The binder covers a surface made mostly of loops on a nicotinamidase-related amidase from Marininema, where exposed backbone and charged side chains lie alongside nonpolar patches. All structures and outcomes here are computed rather than measured, so each verdict on binding is a prediction from a modeled interface.

Target sequence: MKGNKHALVIIDMLNDFIGPQAALRCENGEKIVPNIKETVNFAHAQGIQVVFVQETHRKNDADFRVRPVHAIKGTWGSQFIEELQPDESQGDYIVQKRRHSAFSYTDFDLFLREEAIDTVVLTGVWTNVCVRSTASDALYHGYNIICLSDSTASQDDDMHRSGLRDIGLFGEVMTTEDYITRAKEKFPVESAI

Starting minibinder, 81 residues: GQFLRDPTATDDEAIEVARELLEVEDPESDEAQRLASRLLWVTGGDQGPYSEAFNSGDSELLRAYLRSLAEEIIAALEAAQ

Predicted structure:
Amino acid sequence: MKGNKHALVIIDMLNDFIGPQAALRCENGEKIVPNIKETVNFAHAQGIQVVFVQETHRKNDADFRVRPVHAIKGTWGSQFIEELQPDESQGDYIVQKRRHSAFSYTDFDLFLREEAIDTVVLTGVWTNVCVRSTASDALYHGYNIICLSDSTASQDDDMHRSGLRDIGLFGEVMTTEDYITRAKEKFPVESAI
Amino acid sequence: GQFLRDPTATDDEAIEVARELLEVEDPESDEAQRLASRLLWVTGGDQGPYSEAFNSGDSELLRAYLRSLAEEIIAALEAAQ
């Protein structure tokens, strides 16, 4: 497993994508929530940086030329789902974006550099869109990429698998359990003495 | 052209969303926007006309568009049943 300092990145786990009331509901979106929660809890315990990525569109964003209006800043649809809220007391960081990639016109790269992070561990939605675009940009910014196959989801399972195949060209793809097991070995937590 | 849609959505879901949209009093509310976007997502509808109405600042135009969208979808899908 590559990298000396990881950030767990949770992409667009928002009310407009996840759950029965979501405007752009994705298949399996609710099924990945327990896996992401487990990974967040692990990351907090190990001192791994957690980053929540949030779409905060304006009303007339370019995305709305090809997808329905969603995740407008200040609306319910743009809020994080109840089950996955950033925890300021744990140092969770929020990146707000208006494009697919978490790197596009955001402070994400600046934050990662400031924290000396060299590896992004990608979770969230959609595997073939925001997650894939973020992975591609991470490669070109010089980061190692790890994508958690069962902590990502897309419009349907076919597009999800297609997204994972593309991301596999940019970095490592593994299950949540495999990541946690390997990260425990690489970043062991020691009791304060 | 052809727009992405929710591949798991059913005609019954589309009809229910359309009926809910017709019940919303304020066409500029967050609820109206969420339901309109859901309806377009489940049907694969063209985003352009809604985006134009949504950004027009004309509530009357937006209400007329939303009513027409919902009524046309209900009529088409119920006729197919």

The binder's second helix lies against target Gln21, Ala23, Val69 and Trp76. Its third helix covers target Lys59 and the stretch from Val66 to Val69, while an early loop reaches target Glu27 and Gln155.

## Mutant 1: R34L

R34L scores below the starting design. Binder Arg34, in helix 2, hydrogen-bonds to the backbone and side chain of target Gln21 and rests against Trp76. Leucine cannot form those bonds, but the mutant has no reliable pose, leaving the cause uncertain.

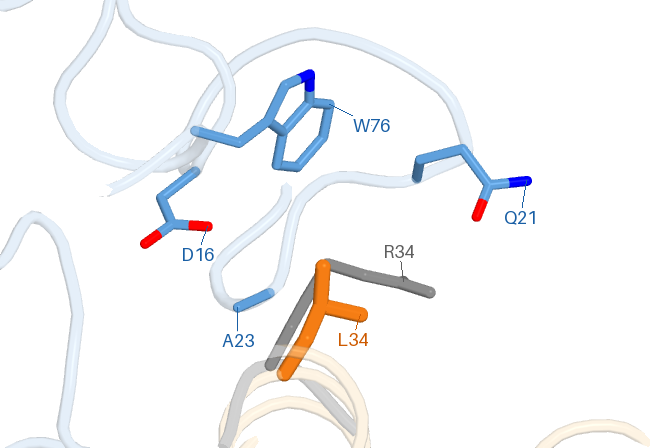
R34L is shown near target Gln21 and Trp76, with the old side chain gray, the new one orange and target residues blue. These views use one predicted model apiece and draw its polar contacts as dashes; the discussion ignores those that don't recur across predictions.

## Mutant 2: R34N+S37N

Predicted affinity is far lower for R34N+S37N. Besides Arg34, the pair replaces binder Ser37, whose hydroxyl can reach the backbone of target Val69 from helix 2. Asparagine is also polar, but its geometry differs from both, and the model cannot place this binder with confidence.

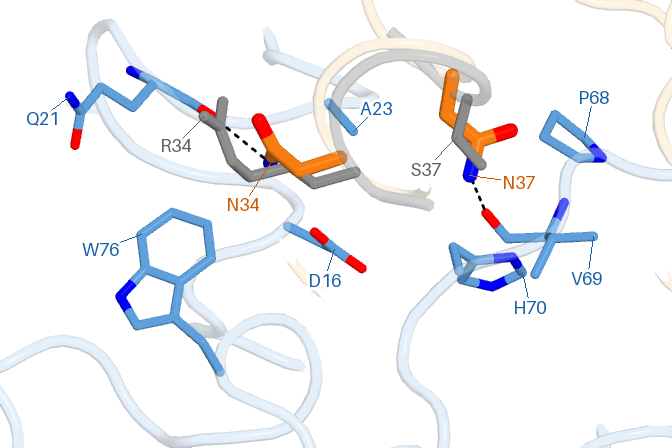
R34N+S37N is shown with target Gln21, Val69 and Trp76.

## Mutant 3: Q33R

The calculation favors Q33R, which becomes the current lead. Like the glutamine it replaces in helix 2, binder Arg33 lies against target Val69 and hydrogen-bonds to its backbone. It also forms a salt bridge with target Asp16. Adding a charge pair while keeping the old contacts probably explains the gain.

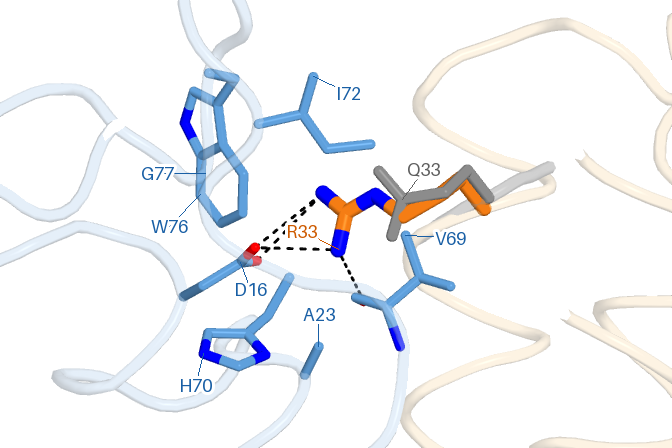
Q33R is shown beside target Asp16 and Val69.

## Mutant 4: E13Q+S37Y

E13Q+S37Y scores far below the current lead. Binder Glu13, in helix 1, only grazes target Arg25, whereas Ser37 bonds to the target backbone. Tyrosine may be too bulky there, though without a dependable pose or separate edits this remains a guess.

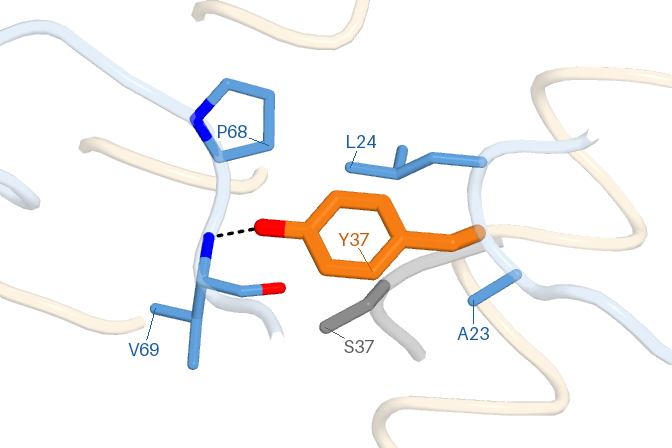
S37Y is shown near target Pro68 and Val69.

## Mutant 5: P7H+R34T

P7H+R34T scores about level with the current lead and is not kept. In the binder loop, histidine trades proline's packing against target Gln155 and Asp156 for a faint touch on Asp156. Binder Thr34 gives up target Gln21 and Trp76 but meets Ala23, while binder Trp41 gains target Pro68. The new packing may offset the losses, and Arg34 is evidently replaceable in this combination.

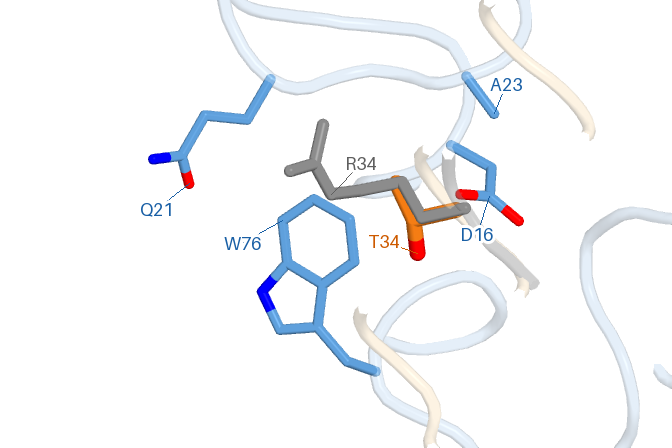
R34T is shown among target Gln21, Ala23 and Trp76.

## Mutant 6: T8Y+S37F

T8Y+S37F is strongly disfavored by the calculation. Binder Thr8 brushes target Arg25 and Glu27 from the early loop, and phenylalanine removes the hydroxyl with which Ser37 can bond to target Val69. No trustworthy pose emerges. Crowding at position 37 is again plausible, but T8Y may contribute.

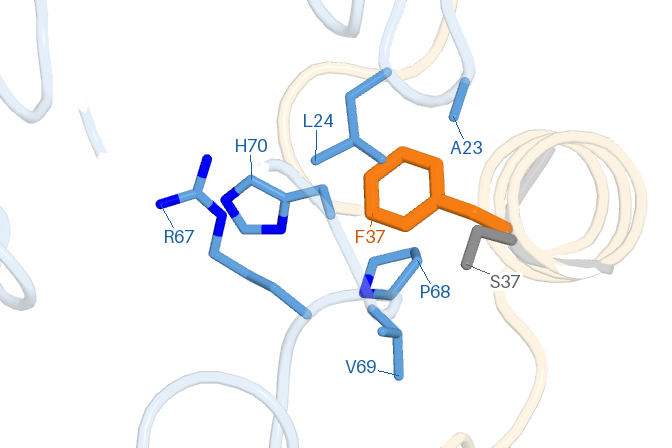
S37F, laid onto the earlier design's pose, is shown with target Pro68 and Val69.

## Mutant 7: S37M+Q47E

With S37M+Q47E, predicted affinity is lower. Binder Met37 lies against target Pro68 and Val69 but lacks serine's hydrogen bond. In helix 3, Glu47 keeps only target Pro68, where glutamine also reaches Val66 and Arg67. Binder Asn55 loses its bond to target Lys59 as well, and the added nonpolar contact apparently fails to compensate.

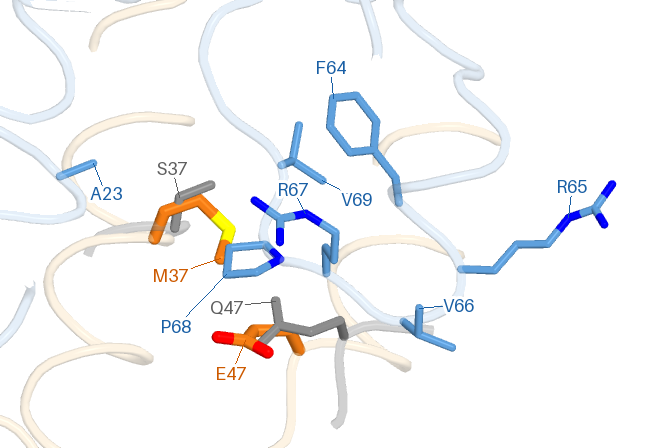
S37M+Q47E is shown along target Val66, Arg67, Pro68 and Val69.

## Mutant 8: D30V

D30V scores far below the current lead. Binder Asp30, in helix 2, only skims target Thr75, Trp76 and Gly77, so its contacts do not explain the drop, and the mutant cannot be placed reliably. Branched valine may suit this part of the helix poorly.

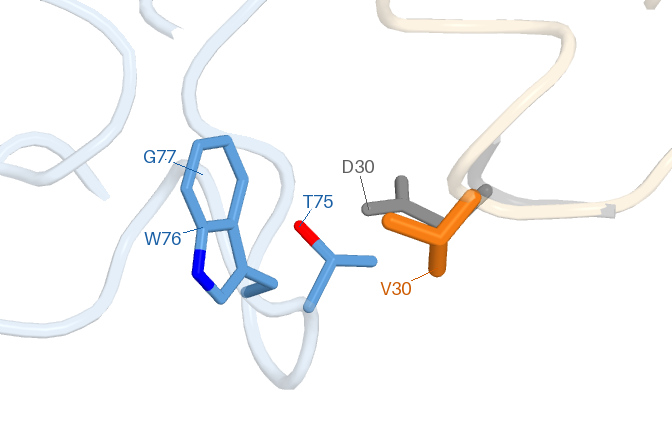
D30V, laid onto the earlier design's pose, is shown near target Thr75, Trp76 and Gly77.

## Mutant 9: L40W

The calculation strongly disfavors L40W. Binder Leu40, in helix 2, hardly reaches target Pro68, and tryptophan makes fuller contact with it. However, binder Arg34 loses its hydrogen bonds to target Gln21, suggesting that the large ring disturbs how the helix sits.

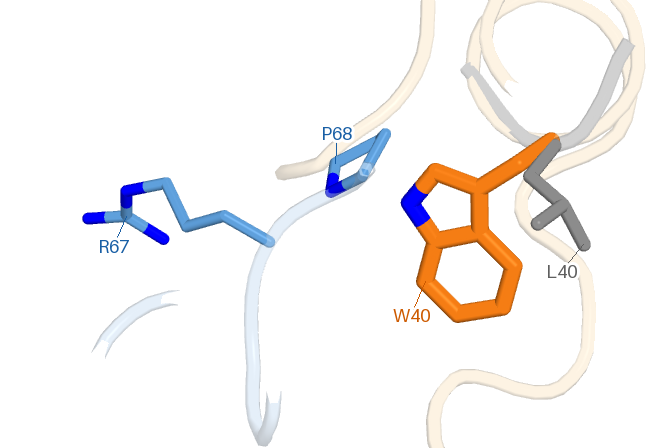
L40W is shown beside target Arg67 and Pro68.

## Mutant 10: R34E+N55Q

R34E+N55Q leaves predicted affinity about unchanged, so the current lead stays. Binder Glu34 keeps target Trp76 but loses Gln21 and brings a negative charge near Asp16. In helix 3, Gln55 retains asparagine's bond to the backbone of target Lys59 and adds another to that of Asp61. Binder Glu28 also gains a salt bridge with target Lys59, so gains and losses may cancel.

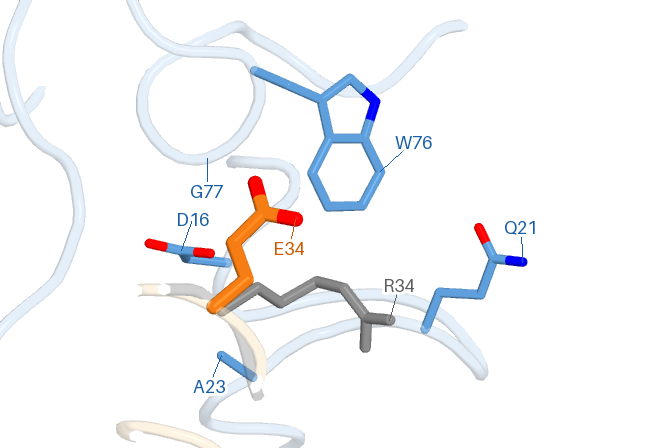
R34E is shown with target Asp16, Gln21 and Trp76.

## Mutant 11: G45V+G48L

G45V+G48L scores above the current lead, and both edits carry forward. In helix 3, binder Leu48 rests against target Arg65, which glycine scarcely reaches, and neighboring Gln47 gains a bond to that arginine's backbone. Leucine plausibly suits the nonpolar stem of arginine. Binder loop position 45 makes no lasting target contact before or after, but valine could stiffen the loop, so neither edit takes sole credit.

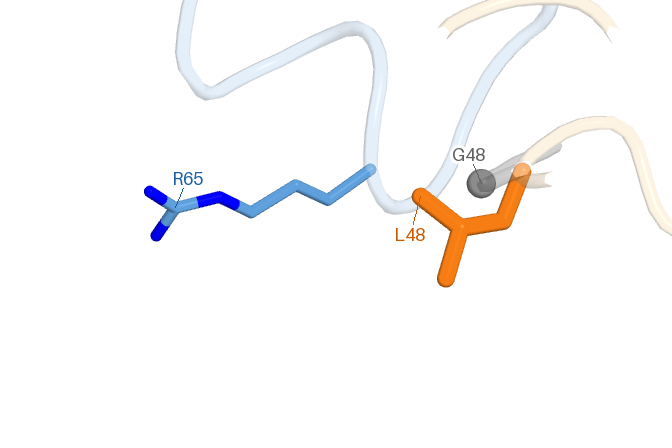
G48L is shown next to target Arg65.

## Mutant 12: D30L+R38H

Predicted affinity is much lower with D30L+R38H. The pair replaces binder Asp30, at the edge of target Thr75 to Gly77, and Arg38, which contacts target Ala23 from helix 2. Histidine might ease repulsion from nearby target Arg25, but no convincing pose shows any benefit. The result echoes D30V, although either edit could be responsible.

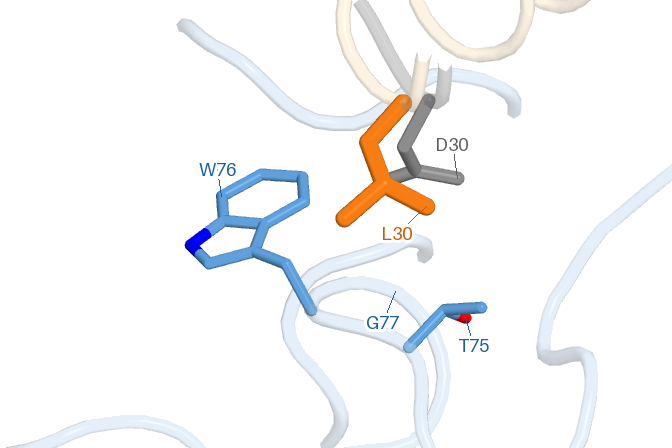
D30L, laid onto the earlier design's pose, is shown with target Thr75, Trp76 and Gly77.

## Mutant 13: E13S+R33E

E13S+R33E scores far below the current lead. Binder Glu33 still touches target Val69, but the salt bridge to target Asp16 is gone. Binder position 13 has no persistent target contact in either form. Although the edits are not separated, a preference for positive charge at 33 would fit both this result and Q33R.

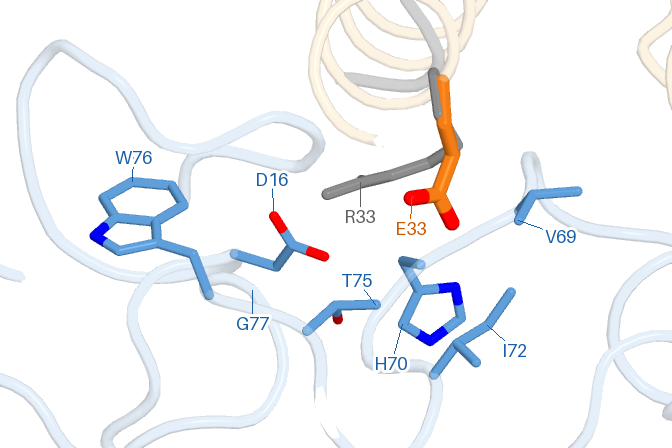
R33E is shown near target Asp16 and Val69.

## Mutant 14: Q47W

Q47W is disfavored by the calculation. Tryptophan covers target Val66, Arg67 and Pro68 just as glutamine does, but drops the bond to the Arg65 backbone. Binder Leu40 also loses target Pro68, and binder Asn55 its bond to target Lys59, hinting that the ring's bulk unsettles other contacts.

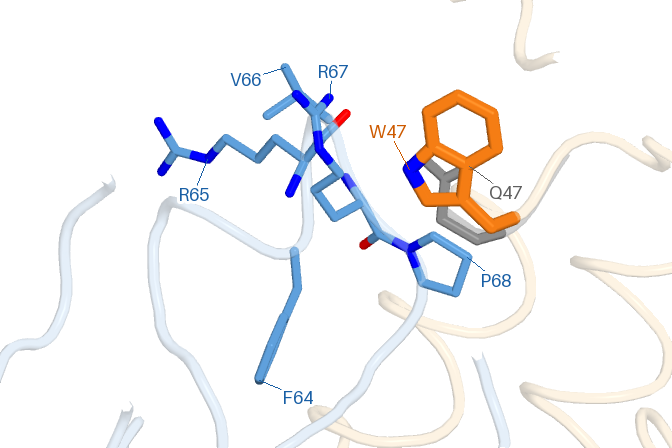
Q47W is shown along target Arg65, Val66, Arg67 and Pro68.

## Mutant 15: P7S+Q47V

Predicted affinity is higher for P7S+Q47V, making it the current lead. Binder Ser7 exchanges proline's packing against target Gln155 for a hydrogen bond to Glu27. Binder Val47 keeps contact with target Val66, Arg67 and Pro68 without the Arg65 backbone bond, so that bond appears dispensable. Binder Ser51 now meets target Phe64, perhaps because compact valine lets helix 3 settle, though either edit may supply the gain.

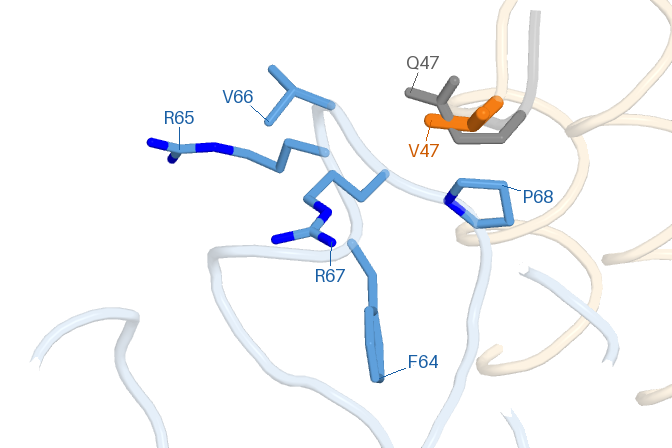
Q47V is shown with target Phe64, Val66, Arg67 and Pro68.

## Mutant 16: R5Q+W41F

R5Q+W41F scores about the same as the current lead and is not carried forward. Binder loop residue 5 loses its backbone hydrogen bond to target Gln155. In helix 2, Phe41 keeps tryptophan's contacts with target Leu24, Trp126 and Gln155 but misses Pro68. A smaller aromatic ring seems adequate for this patch.

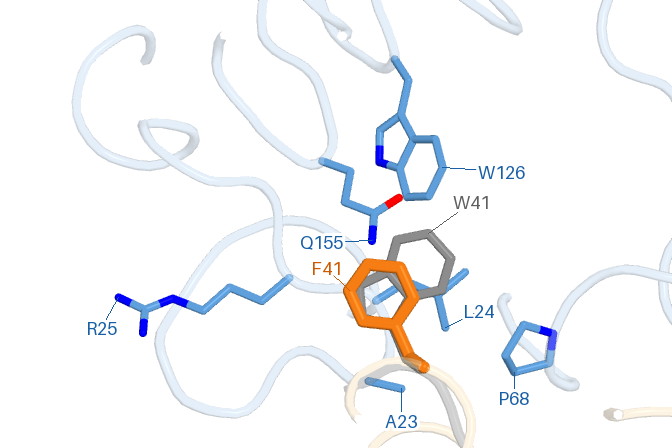
W41F is shown among target Leu24, Pro68, Trp126 and Gln155.

## Mutant 17: R38S+N55H

The calculation heavily disfavors R38S+N55H. Binder Ser38 loses arginine's contact with target Ala23, and the binder adopts a different pose, with His55 meeting target Asp16 and Trp76 instead of Lys59 and Asn60. The original side chains may help hold the binder in register.

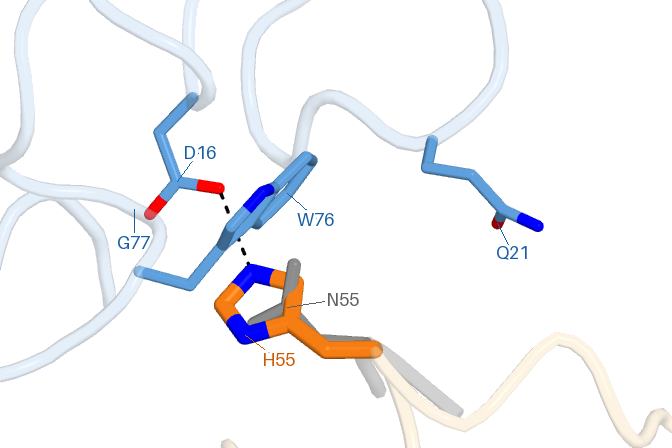
N55H is shown near target Asp16 and Trp76, with the old binder laid onto the new pose.

## Mutant 18: S37A+R38L

S37A+R38L scores far below the current lead. Binder Ala37 touches target Pro68 but cannot make serine's bond to Val69, and binder Leu38 loses target Ala23. The pose shifts, and binder Arg34 no longer bonds to target Gln21. Small size alone may not suffice at 37, although R38L could also account for the drop.

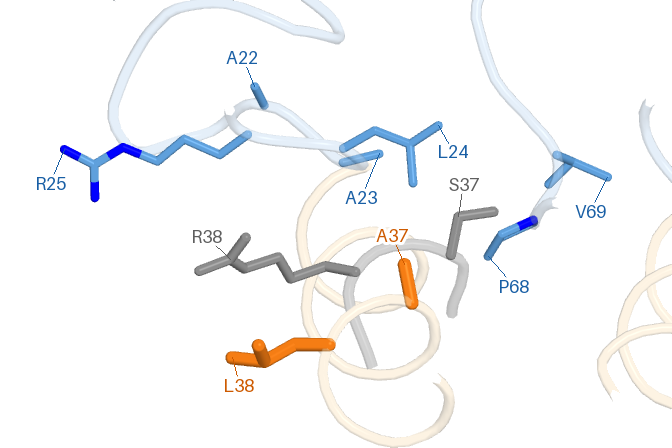
S37A+R38L is shown with target Ala23, Arg25, Pro68 and Val69.

## The resulting design

The best design is mutant 15, which carries P7S+Q33R+G45V+Q47V+G48L and scores far above the start.

Final sequence: GQFLRDSTATDDEAIEVARELLEVEDPESDEARRLASRLLWVTGVDVLPYSEAFNSGDSELLRAYLRSLAEEIIAALEAAQ

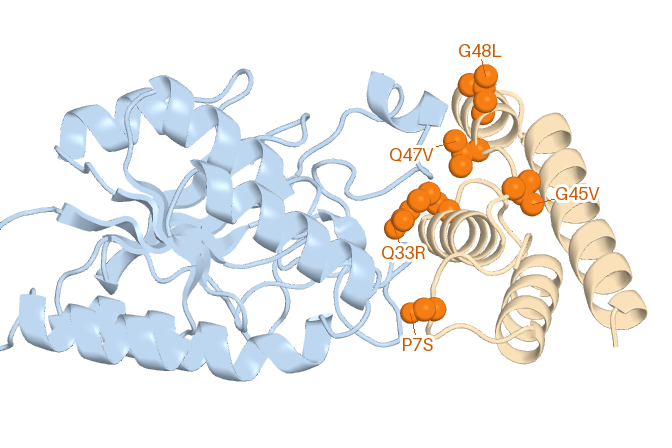
The whole final complex is shown with the target pale blue, the binder pale orange and side chains that differ from the start as orange spheres.

## What this target wants

In binder helix 2, the predictions favor arginine at 33, pairing with target Asp16, the only gain isolated by a single edit. They also favor keeping Ser37 against the backbone of target Val69 and Arg38 against target Ala23. Every mutant altering either scores lower, though always with a second edit present. An aromatic ring at binder position 41 covers target Leu24 and Trp126. Position 34 tolerates threonine or glutamate in the pairs tested, while leucine alone is disfavored.

In helix 3, the favored design sets moderately sized nonpolar side chains at 47 and 48 against target Arg65 to Pro68. These arrive together with binder Ser7, which bonds to target Glu27, and Val45, respectively. Binder Tyr50 and Phe54, never edited, cover target Val69, and binder Asn55 bonds to the backbone of target Lys59.

The predictions argue against negative charge at binder position 33, nonpolar replacements for Asp30, bulky residues at 37, and tryptophan at 40 or 47. On this surface, they favor added packing that leaves the surrounding polar contacts largely intact.